The target was pantetheine-phosphate adenylyltransferase from Skermanella.

Target sequence: MKIGLYAGSFDPFQLGHLDVAIRAARLLDSLYIGVGVNPEKHGGLFAPMDRVEMVRQTLNWHLQSTPNDAPAIDRVQVVQYNTLVNEAADQFGAHYLVRGMRASDDFSEEWDLAGVLYKTAPHLEFVHLMARPAHIFERSKYVRQLAMFGSPDLEKFVAPPVAHALQTKFSKSP

Starting minibinder sequence: SSSDDEADKRELRRLVRELQEEAEKYRRGKREAVDFDKVASLWHQIYVIYTKLYGEEGMDRFQLEAGPTGLSADFLANI

Structure prediction before any mutation:
């Protein structure tokens, strides 16, 4: 039984994250989307529970427009974790750590991380899914910047419920 | 055509072998000898050719089996 963990801050979850999650869910028997919580940090845009709900809303929105992905989405659970990612994988029974990757820039870091994982959690395996061309510019950092400046283009990068949450967040700034 | 497919398969095998050679340097503890710009270029070329031959779903399955750089976790586990 192939169980994966797709972990990240997801602050917010964006369409590039969705693409990776759906592709991983098609490959695996079960997928956990893990929203990382750092109790020492105060700088997140959304509270962890709000981020979890936005991931669920994005999956529901995707299912409405793409009902053929219902079997994949049925394999997905959205969870929080506040530990090291390898400890979270053990907690959820995951053997695969899913990571999204862009084509050019992360290989030395990813090989080093795989080496560390081999020494600390040799039972875990990375699954790297390369960003498709439509999704290479979708980053939470840029989504937040677009939202801060009131861009009308948010729904090109996030699901509508996430765009609404962003618009609400920045209508009360600072 | 079939002859174009065979050329693509030959090139794919060559690229995978070159990627494995860089990974072997890493596995033997020679991280500083690894050319990570070459690794990135090889992976991009593998992605393009593999997707052309086997489609997006085939490429996703390959990524599951091959690991982060076109190498299985078992291969990296020997580092």

All structures and binding effects described here were computed, and only experiments could confirm them.

## Variant 1

The binder mutations Y47F and D60E made predicted affinity much lower. In the starting design, Y47 had rested on the target's M130, while D60 had formed salt bridges with target R23 and R132. The variant could not be placed reliably on the target, so it was unclear whether the missing hydroxyl or the longer acid mattered more.

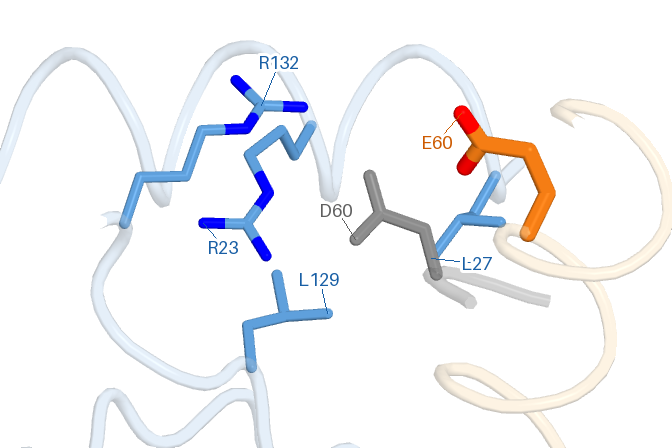
D60E near target R23, L27, L129 and R132, with the old side chain gray, the new one orange and target residues blue. The close-ups each come from a single predicted structure, whose polar contacts are dashed; a bond that most other predictions lack is treated as absent in the text.

## Variant 2

With A23F and Q63L, the modelled interaction became far weaker. F23 touched target W111, as alanine had. L63 lay against target H128 and L129, but its hydrocarbon side chain could not replace glutamine's hydrogen bond to the backbone of target M130. Binder D60 also lost its salt bridge to target R132.

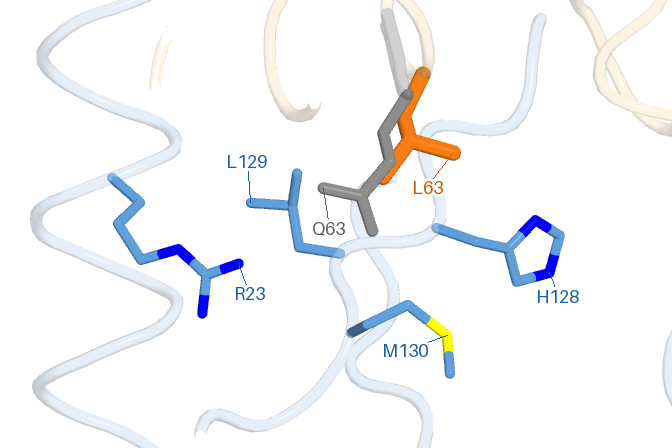
Q63L with target R23, H128, L129 and M130.

## Variant 3

L19M with E56Q was computed to be unfavorable. Methionine made fuller contact with target W111 than leucine had. Neutral Q56 stayed beside target R132 but could not form a salt bridge, and binder D60 lost its own bridge to that arginine. These losses, along with Q63's hydrogen bond to the target, probably outweighed the added packing.

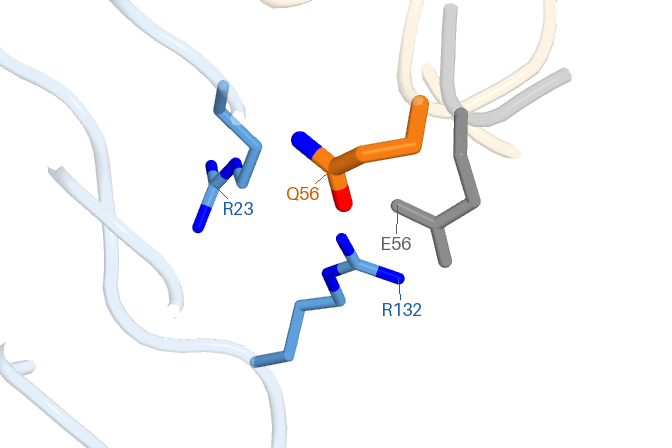
E56Q with target R23 and R132.

## Variant 4

Combining F36Q and A73Y was predicted to be very damaging. F36 had nestled against target F107, S108 and W111, whereas A73 had no lasting contact. No dependable binding mode emerged. A polar amide would be expected to suit this aromatic patch poorly, although the bulky new tyrosine may have contributed.

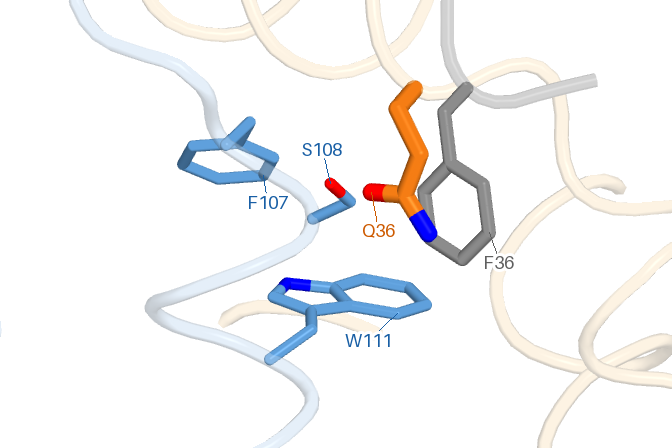
F36Q with target F107, S108 and W111.

## Variant 5

Predicted affinity was lower with E22H and Y47R. Binder position 22 only grazed target W111 either way, and R47 kept tyrosine's contact with target M130. Elsewhere, binder F36 left target F107, and D60 lost its salt bridge to target R132. An added positive charge may have been unwelcome near the target's arginines.

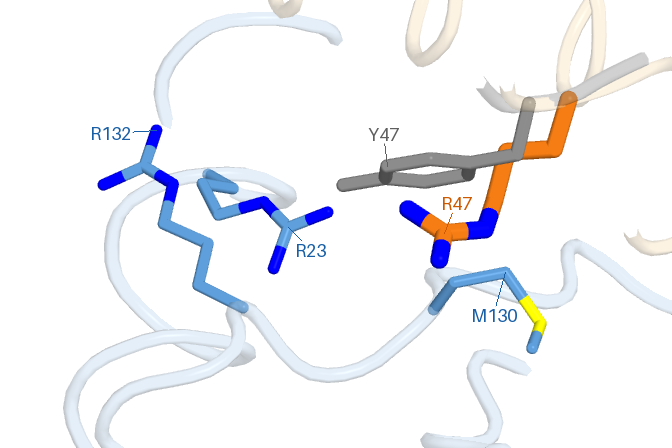
Y47R with target R23, M130 and R132.

## Variant 6

Q63T and A77V greatly weakened the modelled interaction. Q63 had hydrogen-bonded to the backbone of target M130, while A77 had no regular partner. Threonine is polar but may have been too short to make that bond. The variant's position on the target was too uncertain to check this.

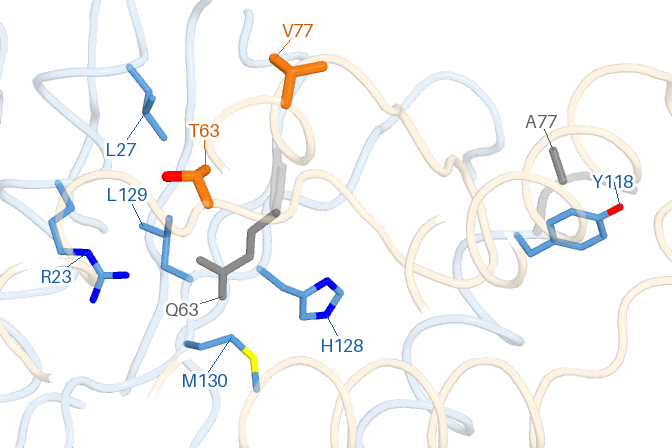
Q63T and A77V with target residues including Y118, H128, L129 and M130.

## Variant 7

The pair Y26L and Q63F was computed to be highly unfavorable. Y26 had hydrogen-bonded to target D112 and the backbone of target W111, and Q63 to the backbone of target M130. Neither new side chain could make such bonds, which may explain why no convincing complex was predicted.

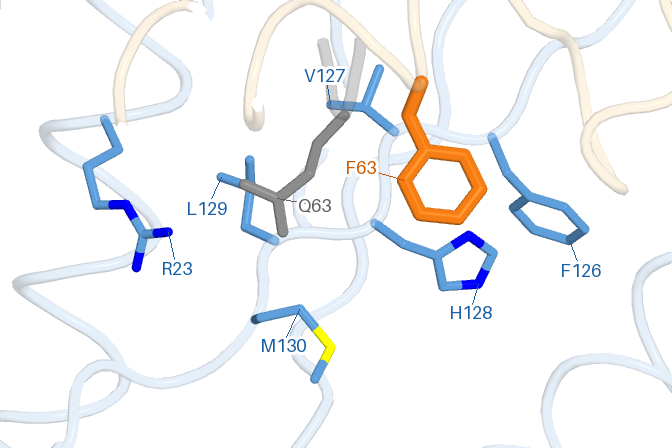
Q63F with target R23 and the strand from F126 to M130.

## Variant 8

With A40S and P68L, predicted affinity was higher, and this variant replaced the start as the working design. S40 touched target F107, as alanine had. In the binder's loop, proline had met only target H128, whereas leucine also reached M101, F107, E110 and W111. Wider nonpolar contact or release of proline's backbone constraint could have helped, though this pair did not isolate either mutation.

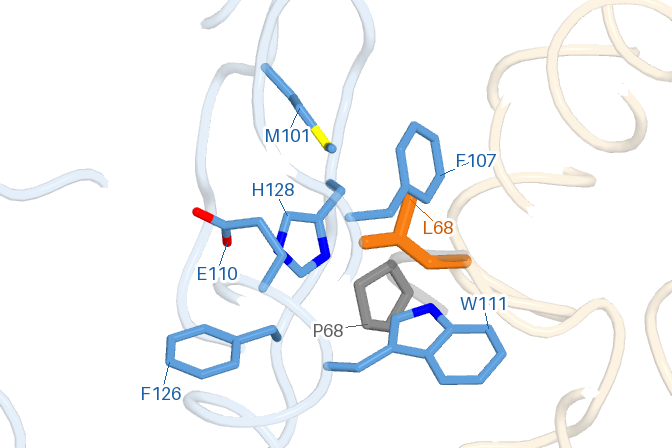
P68L with target M101, F107, E110, W111, F126 and H128.

## Variant 9

D60N together with L68R was predicted to be very harmful. Asparagine removed the charge that had paired with target R23 and R132, and arginine put a charge where leucine had lain among mostly nonpolar target residues. Either could have been costly, but the model offered no reliable arrangement in which to examine them.

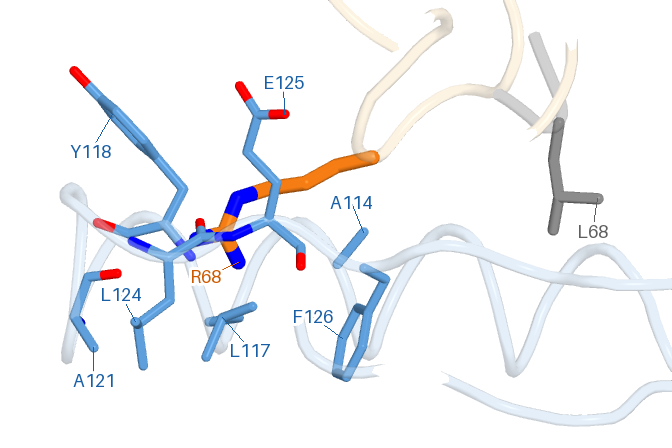
L68R, with the variant laid onto the earlier design's pose, near target residues including A114, L117, Y118 and F126.

## Variant 10

The modelled interaction got weaker with Y26F and R61D. F26 kept a ring against target W111 but, lacking the hydroxyl, lost the hydrogen bonds to target D112 and the nearby backbone. Binder position 61 only brushed target L27 before and after. The hydroxyl was thus the more visible explanation, although the charge reversal could not be excluded.

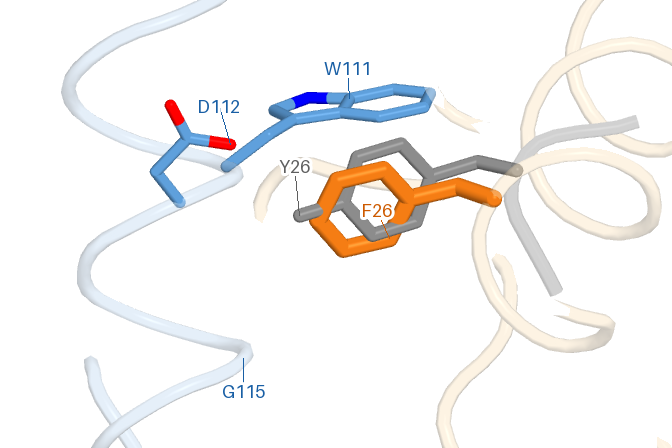
Y26F with target W111, D112 and G115.

## Variant 11

R31T and A77I lowered predicted affinity sharply. R31 had formed a salt bridge with target D112, and in the working design A77 had touched target Y118 and hydrogen-bonded to it through the binder's backbone. Neither replacement kept a stable contact, and binder W43 also parted from target M130.

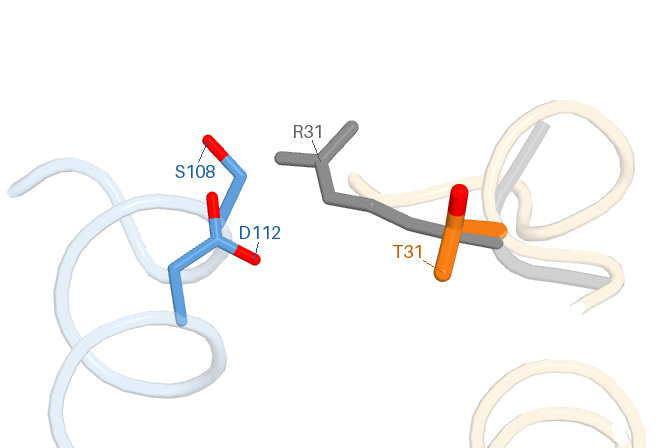
R31T with target S108 and D112.

## Variant 12

Introducing Y47T and E56D was computed to be strongly unfavorable. T47 scarcely reached target M130, and D56 touched target R132 without forming glutamate's salt bridge. Binder W43 and H44 lost contact with target M130 and A103, respectively. The shorter side chains apparently lacked the necessary reach, and a new hydrogen bond from Q63 to the backbone of target H128 did not compensate.

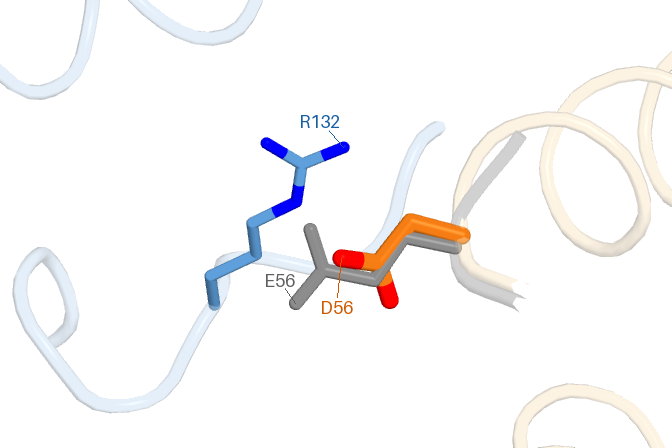
E56D with target R132.

## Variant 13

F36W with W43K left the modelled interaction much weaker. Both original rings had leaned on target F107, with F36 also meeting target W111 and W43 meeting target M130. The new complex could not be modelled with confidence. Tryptophan may have crowded position 36, or lysine may have been a poor substitute for a broad aromatic surface.

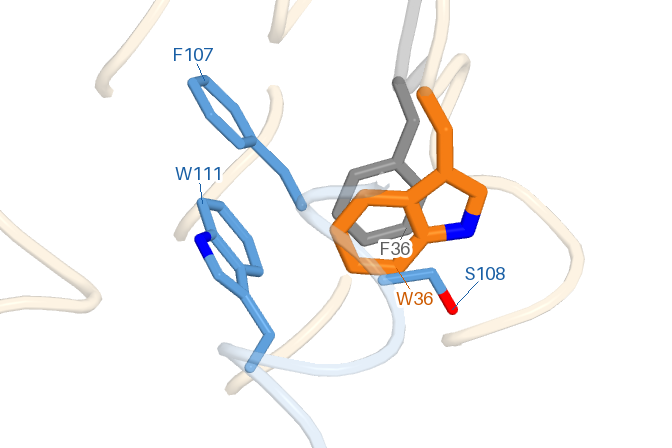
F36W with target F107, S108 and W111.

## Variant 14

Predicted affinity fell steeply with R31Q and H44R. Q31 lost the salt bridge to target D112 and found no other partner. R44 kept histidine's contact with target A103 but not with M130. As in variant 11, a large penalty accompanied removal of R31, suggesting that its charge mattered, though it was never changed alone.

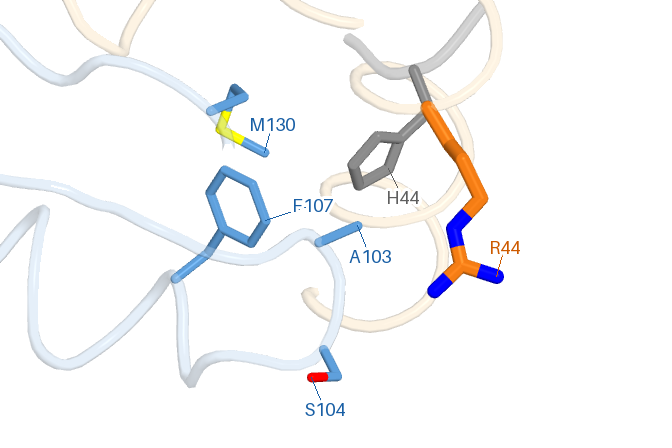
H44R with target A103, S104, F107 and M130.

## Variant 15

S40A and L68S were predicted to be tolerated, with little net change, and the working design was kept. A40 still touched target F107. S68 gave up leucine's broad contacts, but its backbone hydrogen-bonded to target W111, while binder T69 shifted from that tryptophan to target F107. This variant differed from the start only by P68S, so the earlier gain may have owed more to removing proline than to leucine's bulk or to S40.

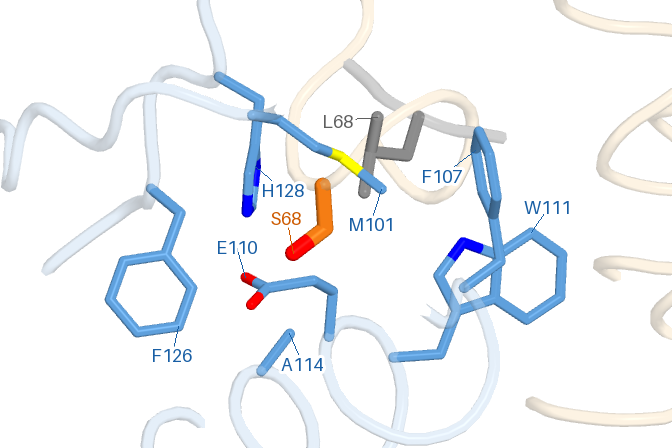
L68S with target residues including M101, F107, W111 and H128.

## Variant 16

The combination of A23L and Y26L was predicted to be severely damaging. Both leucines touched target W111, but tyrosine's hydrogen bonds were gone. Binder V39 also lost contact with target F107 and W111, and R31 no longer fitted closely against target D112. Nonpolar contact seemed unable to replace the polar links, and the extra bulk at position 23 may have displaced its neighbors.

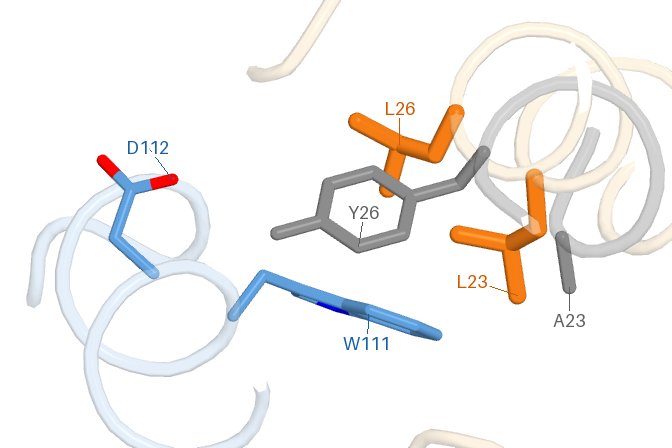
Y26L and A23L with target W111 and D112.

## Variant 17

With F36V and V39H, predicted affinity was far lower. F36 and V39 had both pressed against target F107 and W111, and the variant had no well-defined placement. Shrinking one side chain while making the other larger and more polar plausibly spoiled the fit to these rings.

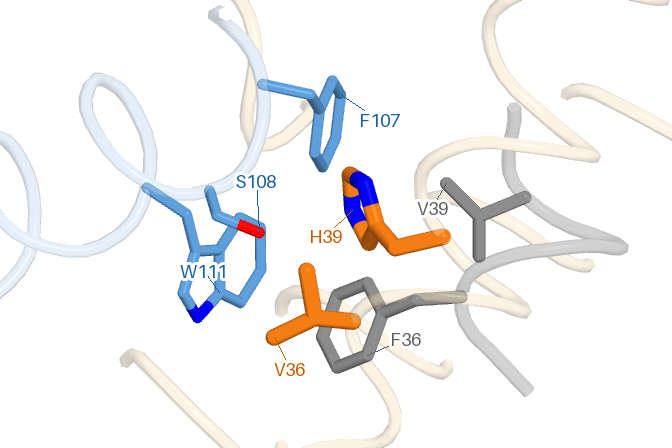
F36V and V39H with target F107, S108 and W111.

## Variant 18

L68A and A77N made the modelled interaction stronger, and both were carried into the working design. A68 traded leucine's packing for a hydrogen bond from its backbone to target W111, while N77 lost alanine's contacts with target Y118. Binder G67 gained a backbone-to-backbone hydrogen bond with target H128, and T69 now touched target F107 and hydrogen-bonded to W111. A small residue at position 68 may have let the loop settle into these bonds. Serine there had brought no gain over leucine, however, and a contribution from N77 remained possible.

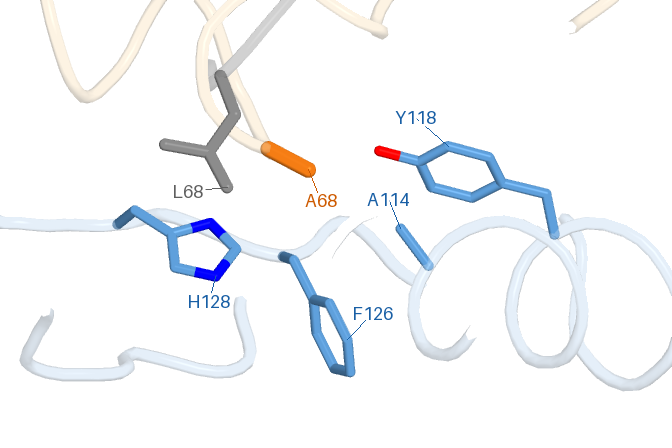
L68A, with the old binder laid onto the new pose, near target A114, Y118, F126 and H128.

## The resulting design

Variant 18 was the best design overall. It differed from the start by A40S, P68A and A77N, had much higher predicted affinity, and gave a confidently modelled interface.

Final sequence: SSSDDEADKRELRRLVRELQEEAEKYRRGKREAVDFDKVSSLWHQIYVIYTKLYGEEGMDRFQLEAGATGLSADFLNNI

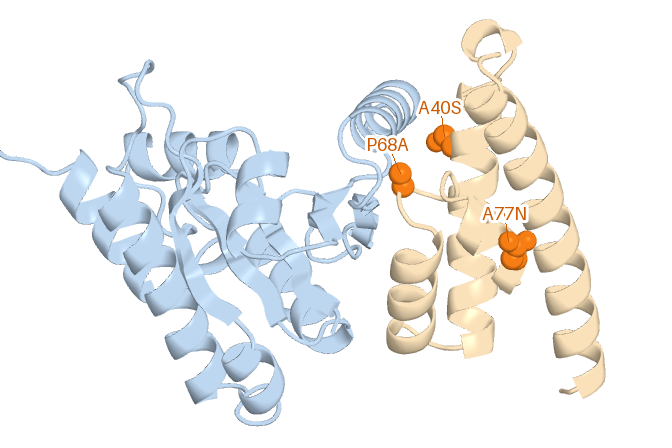
The whole final complex, with the target pale blue, the binder pale orange and side chains that differ from the start as orange spheres.

## What the predictions favored

Because mutations came in pairs, preferences at single positions were inferences. The predictions favored a nonpolar cover for target F107 and W111, built from binder L19, A23, F36, V39 and W43, with the large rings of W43 and Y47 against target M130.

Around this core, they favored polar groups of suitable charge and length. Binder Y26 and R31 engaged target D112, the acids E56 and D60 faced target R132, with D60 also bridging to target R23, and Q63 reached the backbone of target M130. In the binder's loop, the best design had alanine at position 68, with G67, A68 and T69 supplying hydrogen bonds to target H128 and W111.

The predictions argued against neutralizing or resizing the salt-bridging residues, exchanging Y26 or Q63 for nonpolar side chains, putting polar or ill-sized residues into the aromatic core, and keeping proline at position 68. Added nonpolar contact did not appear to make up for a lost salt bridge or side-chain hydrogen bond.